Designing an antibody Fv against an avian SGNH hydrolase-type esterase domain

The target, an SGNH hydrolase-type esterase domain-containing protein from Neognathae: MRMEMKIDAVSCPELATHPHALGLPQQRKKRKVIVVGDSFLRGTEGPICRPDPSHREVSCLPGARIKDIQKNLPTLVRPSDYYPLLVFQVGGDEVATSSPRAMKRDFRALGRLVKGSGAQVVFSSIPPLAGIEEGINRKSQQINSWLRGWCNRQNFGFLDHGMIYRTPGLLATGGASLTQSGRRILGQELAGLIERALN

The starting Fv: VH: EVQLQQSGAELVKPGASVKLSCTASGFNLAFEFIHWVKQRPEQGLEWIGRINVQYGETKYDPKFQGKATITADTSSNTAYLQLSSLTSEDTAVYYCARYRGADYWGQGTTLTVSS VL: DIVLTQSQKFMSTSVGDRVSVTCKASQNIEDKLAWYQQKPGQSPKALIYSATYRASGVPDRFTGSGSGTDFTLTISNVQSEDLAEYFCQQTYDGTGTFGGGTKLEIK

Modelled complex:
Amino acid sequence: MRMEMKIDAVSCPELATHPHALGLPQQRKKRKVIVVGDSFLRGTEGPICRPDPSHREVSCLPGARIKDIQKNLPTLVRPSDYYPLLVFQVGGDEVATSSPRAMKRDFRALGRLVKGSGAQVVFSSIPPLAGIEEGINRKSQQINSWLRGWCNRQNFGFLDHGMIYRTPGLLATGGASLTQSGRRILGQELAGLIERALN
Amino acid sequence: EVQLQQSGAELVKPGASVKLSCTASGFNLAFEFIHWVKQRPEQGLEWIGRINVQYGETKYDPKFQGKATITADTSSNTAYLQLSSLTSEDTAVYYCARYRGADYWGQGTTLTVSS
Amino acid sequence: DIVLTQSQKFMSTSVGDRVSVTCKASQNIEDKLAWYQQKPGQSPKALIYSATYRASGVPDRFTGSGSGTDFTLTISNVQSEDLAEYFCQQTYDGTGTFGGGTKLEIK
């Protein structure tokens, strides 16, 4: 289809990047953490950024396809960032409307871009959707299986959400991907991943 | 700063086994891939294998199947290369390397196998 | 098995020159090729990944090109510190086969 959905690159509130209180004492370099994704990231910035708000940010691009994330990536990763950790939570907003072949192609293109960026890269599995046709959730499961294998071949990290989001009460149906409880759980998962990767 | 620090030189007898280590600092191995590379004196680089540390999954060059065993311990942030049934052909420098664009190589460990 | 061939084992050049190191793969490996520099007495250092992308901190006088089976590392405006051996490595199938190396000498 040549008419694509309009992508609003509306950032979620970025608590971690808001104030850079530049102290003047000499500081050891700290790794920058950038969590990038679609609407699944809405509301996750608190747990993610709180431990180090000046070096962590969440870029939430509701409705973004994988290729849209790729286009935005150069503006998110800056040359001055010290050994950035890139965590991707992408594909969830797109899975209902895109073919598995197209999504895999777009993951490969994103992977090619980030492989030499100097960043440590982790991809997350796509959570299921509530109130949706089971065939679409089977599609996300197939993509996740491929994504794990692909990350292994490409030397990318992979966070498998597993069965977490099959727990009742975590998935929303009214235009949001996660409930408030689901957002808290995803934020905690991603914060934990970041701590393991940094320490 | 990001480093891969390898264990010190080893002098071992034929038929023995040795376990070489590679400790990461400045980053955690948990989501990384560590590769091992052999270089005999005045020769090129030979890829031995690698480990996906997150899952403990390994892949080896066929020439090193049965010779090399790659492991990792995330609690010590260390990857290991074990070489068994050593012969003079195993005398070499062994490197560990992280494999992501801004690749970091360890300083190398010299292994000498001498009767 | 994927075999990488660097047909030139030795090359000699002068400061300021442009030199090209070639690498041929025995099969199509897409853009899954990396280049490494090893100076005498040192560990290898990554220069290029995915055929054309410079690793962090690598001067822009180093460029990679090619895809499929034929790959080239080009060093423009050669400097005396570029005295090294250069290796290609395939990264296509989750293994990491190396080419035989090319030693660059600076007059």

The site spans helical target residues, including Arg112, Lys115, Arg148, Asn152 and Ala197, strand residues such as Gln120 and Phe158, and loops bearing Tyr83, Gly116 and Asn155. Numbering is sequential along each chain. Every structure and outcome here is computed, and none is measured. Each candidate modifies the baseline, the best design so far.

1. What does heavy-chain N52L do? Prediction: it is strongly deleterious. Asn52 in CDR-H2 hydrogen-bonds to target Asn152, which leucine cannot do. The complex can no longer be modelled reliably, suggesting that this polar pairing matters.

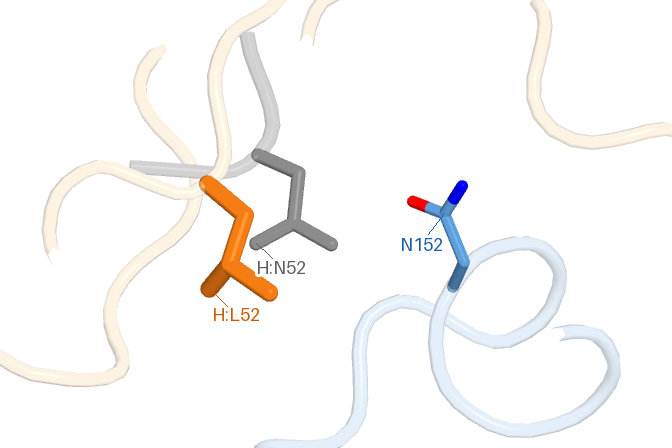
Heavy-chain N52L beside target Asn152, with the old side chain gray, the new one orange and the target blue. Only one of the repeated predictions is pictured each time, with dashes for its possible hydrogen bonds; the text goes by what most predictions agree on, which may be fewer bonds.

2. How does heavy-chain Y99I fare with light-chain Y49F? Prediction: computed binding goes down sharply. In CDR-H3, Tyr99 rests against target Asn155, whereas Ile99 finds no lasting partner. Framework residue 49 slides from target Lys115 and Gly116 to Gly116, Ser117 and Gly118, and heavy-chain Arg100 leaves target Phe156. Neither change can be blamed separately.

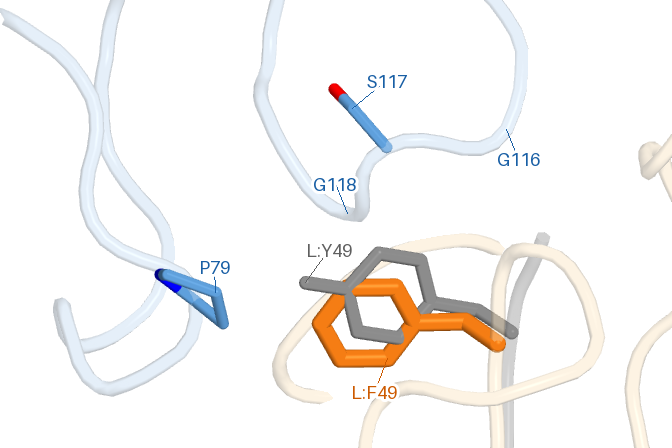
Light-chain Y49F near target Gly116, Ser117 and Gly118, with the old binder overlaid on the new pose.

3. What follows from light-chain K32E? Prediction: it is expected to help. In the starting model, Lys32 in CDR-L1 sits near the like charge of target Arg112. Glutamate instead makes a salt bridge to target Lys115 and a hydrogen bond to Gln154, so it plausibly turns repulsion into attraction. This becomes the baseline.

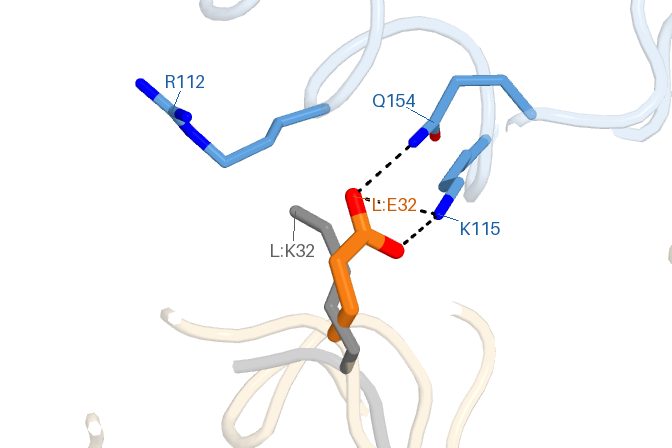
Light-chain K32E with target Arg112, Lys115 and Gln154.

4. What about heavy-chain F27L/Y55R/E57F/Y99R? Prediction: the set is expected to hurt badly. In the baseline, Phe27 lies against target Tyr83, Tyr55 touches Arg148 and bonds to the Phe158 backbone, Glu57 bonds to Asn152, and Tyr99 grazes Asn155. No dependable pose remains. Adding a positive charge and removing an acid near Arg148 may contribute.

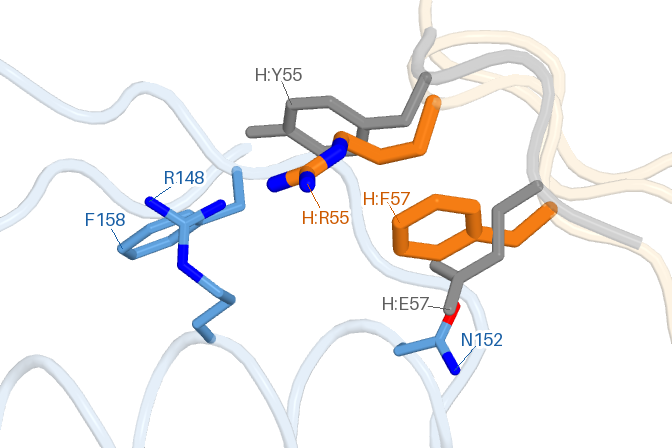
Heavy-chain Y55R/E57F near target Arg148, Asn152 and Phe158.

5. Where does heavy-chain G26Y/F31G/R50N/Y99D lead? Prediction: computed binding falls steeply. Gly26 and Tyr99 make only glancing contacts, and Arg50 bonds to target Asn152. Phe31 in CDR-H1, however, covers target Val122, Gly157, Leu193, Arg196 and Ala197. Glycine has no side chain to cover that largely nonpolar patch, a possible cause, but the new pose is too uncertain to tell.

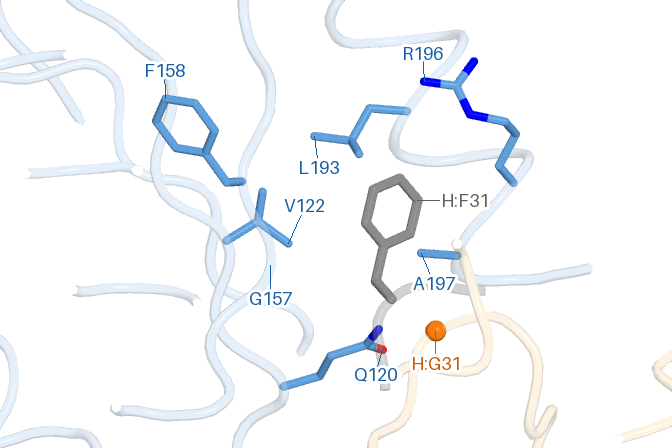
Heavy-chain F31G at the target patch around Val122, Leu193 and Ala197.

6. How does heavy-chain F31I/F33H/Y99I/R100Q compare? Prediction: it is beneficial. Ile31 covers less than phenylalanine but keeps target Leu193 and Ala197 and touches Gln120. His33 retains Phe33's contact with target Asn155 and adds a hydrogen bond to the Asn152 backbone. Gln100 keeps Arg100's contact with target Phe156, reaches Val121 and bonds to the Asn155 backbone. Residue 99 still just brushes Asn155. The added bonds and reduced positive charge may explain the gain, and all four changes carry forward.

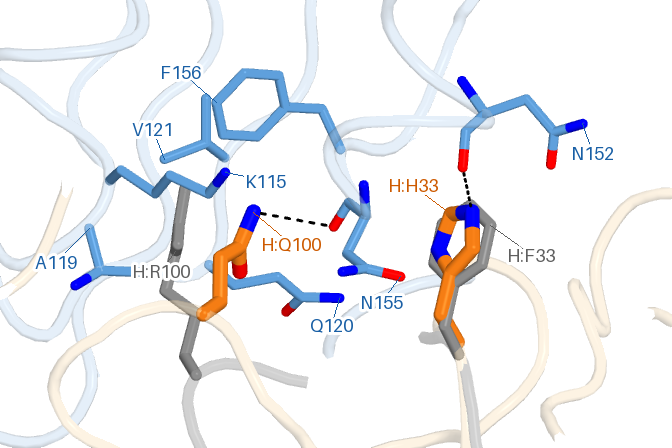
Heavy-chain F33H/R100Q around target Asn152, Asn155 and Phe156.

7. What happens with heavy-chain A102P/Y104T? Prediction: computed binding goes up. In CDR-H3, Ala102 touches target Gly118, and proline adds Tyr83, while Thr104 gives up tyrosine's contact with Tyr83. Nearby contacts reshuffle, with heavy-chain Glu32 losing its bond to Tyr83 and Tyr55 regaining the target Phe158 backbone. Proline may stiffen the loop usefully, though its share is unknown. Both changes enter the baseline.

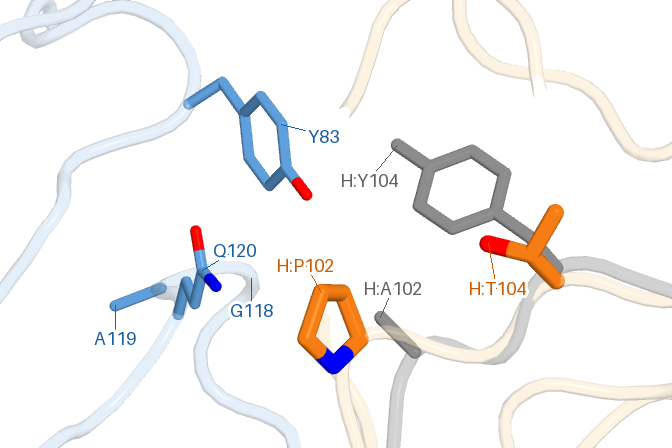
Heavy-chain A102P/Y104T near target Tyr83 and Gly118, with the old binder overlaid on the new pose.

8. What is the effect of heavy-chain Q100I with light-chain E32D? Prediction: the pair is expected to help. Gln100 by now rests on target Lys115, and isoleucine extends this to Asn155 and Phe156. The shorter Asp32 only skims target Gln154, losing glutamate's hydrogen bond. Heavy-chain His33 regains the target Asn152 backbone, while Glu57 loses a salt bridge to Arg148. Closer CDR-H3 packing may outweigh the losses, and both changes are kept.

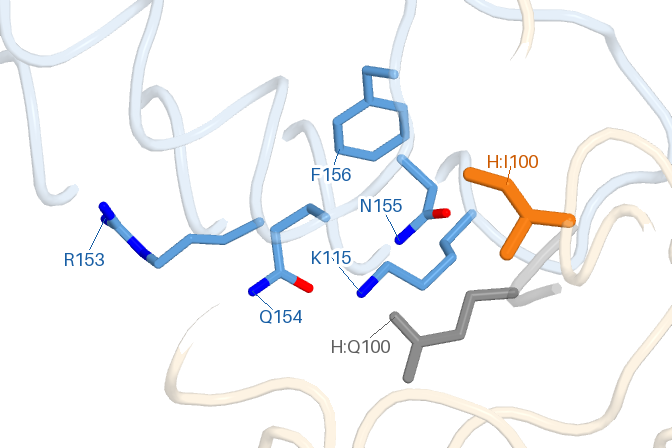
Heavy-chain Q100I among target Lys115, Asn155 and Phe156.

9. How about heavy-chain F27Y with light-chain D93R? Prediction: computed binding goes down. Either ring at 27 lies against target Tyr83, and either residue at 93, in CDR-L3, hardly reaches target Arg153. Some contacts are even gained elsewhere, so contacts do not explain the decline. Repulsion between the arginines is one possibility. The baseline stands.

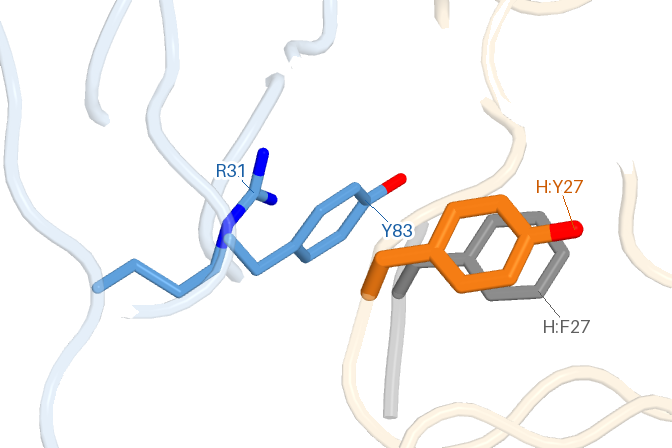
Heavy-chain F27Y beside target Arg31 and Tyr83.

10. What comes of heavy-chain F27I/I99T with light-chain S50A/S56D? Prediction: the combination is deleterious. Ile27 still meets target Tyr83, Ala50 still meets Arg112, and Thr99 replaces packing on Asn155 with a hydrogen bond. In CDR-L2, Asp56 keeps serine's backbone bond to target Gly116 but loses Ser117. Heavy-chain His33 also loses its bond to the target Asn152 backbone. These losses may outweigh the bonds recovered by heavy-chain Tyr55 and Glu57.

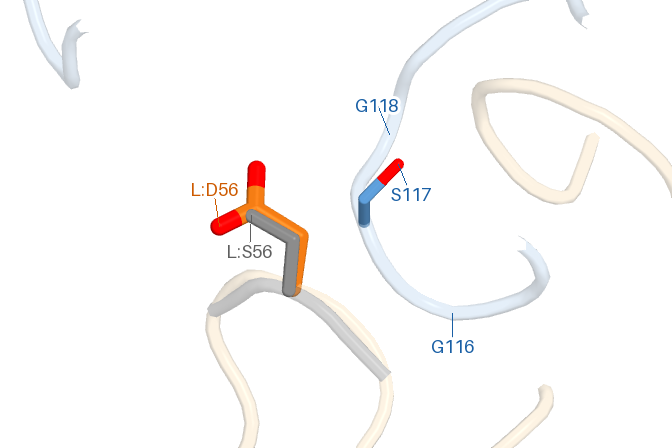
Light-chain S56D beside target Gly116, Ser117 and Gly118.

11. What does heavy-chain N28M/E32H/N52L/Q54L do? Prediction: it is expected to hurt severely. Each original residue hydrogen-bonds to the target: Asn28 to the Arg196 and Asn199 backbones, Glu32 to Gln120, Asn52 to Asn152, and Gln54 to the Phe158 backbone. Methionine and leucine side chains cannot replace such bonds, and no trustworthy pose emerges. N52L was already damaging alone, so the other changes cannot be judged.

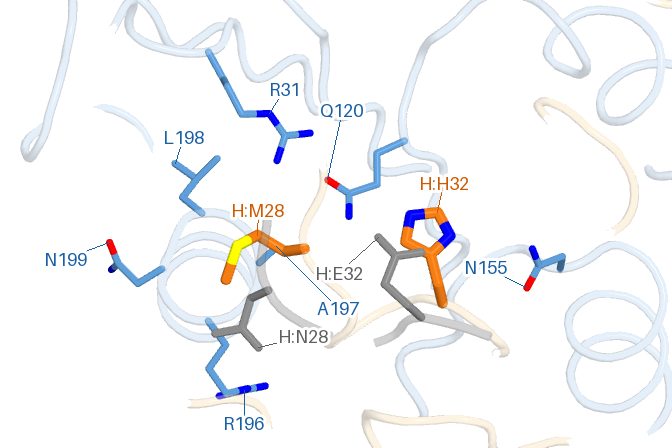
Heavy-chain N28M/E32H near target Gln120, Arg196 and Asn199.

12. How does heavy-chain I31F/H33F/V53T/I100R fare? Prediction: computed binding drops. Phe31 adds contact with target Arg196, and residue 53 stays off the interface. Phe33 still packs but forfeits histidine's hydrogen bonds to target Asn152. Arg100 loses target Phe156 and brings positive charge close to Lys115. These last two effects are plausible causes, although light-chain Asp32 gains a salt bridge to Lys115.

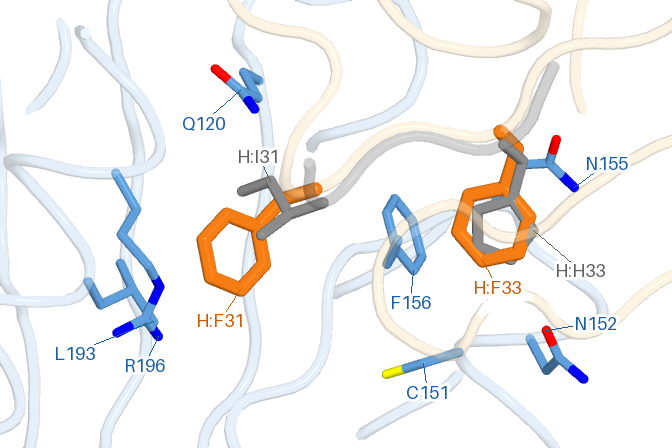
Heavy-chain I31F/H33F with target Asn152, Asn155, Leu193 and Arg196.

13. What about heavy-chain H33T/P102L with light-chain D31Y/Y53D? Prediction: the set is expected to hurt. Thr33 keeps target Asn155 but loses Asn152, and Leu102 keeps Gly118 but loses Tyr83. On the light chain, Tyr31 merely leans on target Arg112 where aspartate made a salt bridge. Asp53 scarcely reaches Arg112, abandoning tyrosine's packing there and on Leu113. Any of these losses could contribute.

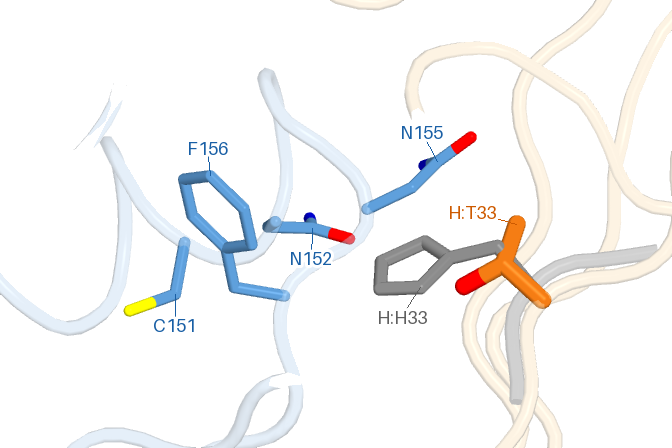
Heavy-chain H33T near target Asn152 and Asn155.

14. What follows from heavy-chain R50I? Prediction: it is neutral. Arg50 in CDR-H2 only grazes target Asn152, and isoleucine only grazes Asn155. Heavy-chain Tyr55 gains a hydrogen bond as Glu57 loses one. Position 50 appears to contribute little here, and the baseline keeps arginine.

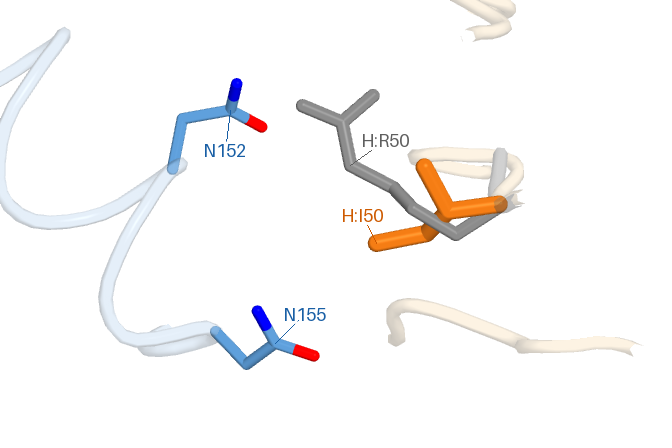
Heavy-chain R50I near target Asn152 and Asn155.

15. Where does heavy-chain Y55P/I100V/P102F with light-chain R54Q lead? Prediction: it is deleterious. Pro55 loses tyrosine's contact with target Arg148. The smaller Val100 touches target Gln154 and Asn155 but misses Lys115 and Phe156, while Phe102 only brushes Tyr83, Gly118 and Ala119. Light-chain Gln54 loses arginine's faint contact with target Gly116. Looser packing across several loops is a likely explanation.

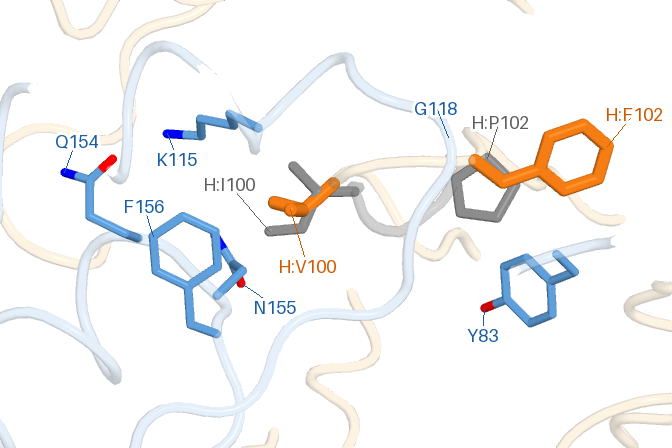
Heavy-chain I100V/P102F near target Tyr83, Lys115, Gly118 and Asn155.

The best design is candidate 8, carrying heavy-chain F31I/F33H/Y99I/R100I/A102P/Y104T and light-chain K32D. Its interface is modelled with confidence, and its predicted binding is far better than that of the start.

Final sequence: VH: EVQLQQSGAELVKPGASVKLSCTASGFNLAIEHIHWVKQRPEQGLEWIGRINVQYGETKYDPKFQGKATITADTSSNTAYLQLSSLTSEDTAVYYCARIIGPDTWGQGTTLTVSS VL: DIVLTQSQKFMSTSVGDRVSVTCKASQNIEDDLAWYQQKPGQSPKALIYSATYRASGVPDRFTGSGSGTDFTLTISNVQSEDLAEYFCQQTYDGTGTFGGGTKLEIK

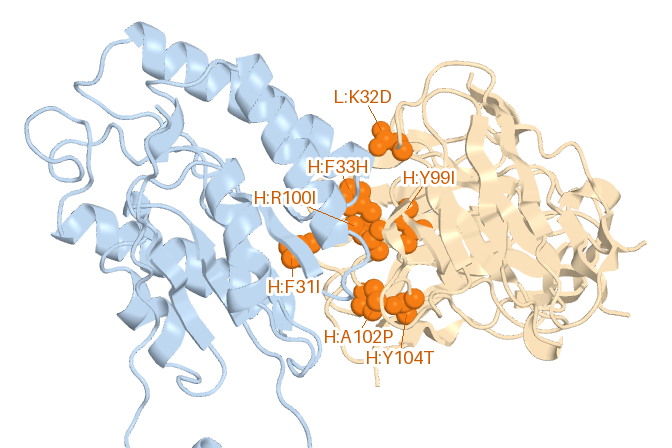
The final complex, with the target pale blue, the binder pale orange and side chains that differ from the start as orange spheres.

What does this target want? The predictions favor polar partners around target Asn152 and Asn155: heavy-chain Asn52 most clearly, alongside His33, His35 and Glu57. Heavy-chain Asn28, Glu32 and Gln54 supply further hydrogen bonds.

They also favor nonpolar packing, with heavy-chain Ile31 on target Leu193 and Ala197, Ile100 against Lys115 and Phe156, and Phe27 and Pro102 on Tyr83. Most of these preferences rest on grouped changes and remain tentative.

Near target Arg112 and Lys115, the predictions favor acids at light-chain 31 and 32, with light-chain Tyr49 and Tyr53 packing alongside. They argue against positive charge facing that patch, against replacing the partners of Asn152 at heavy-chain 33 and 52 with nonpolar residues, and against stripping away the side chains at heavy-chain 31 and 55.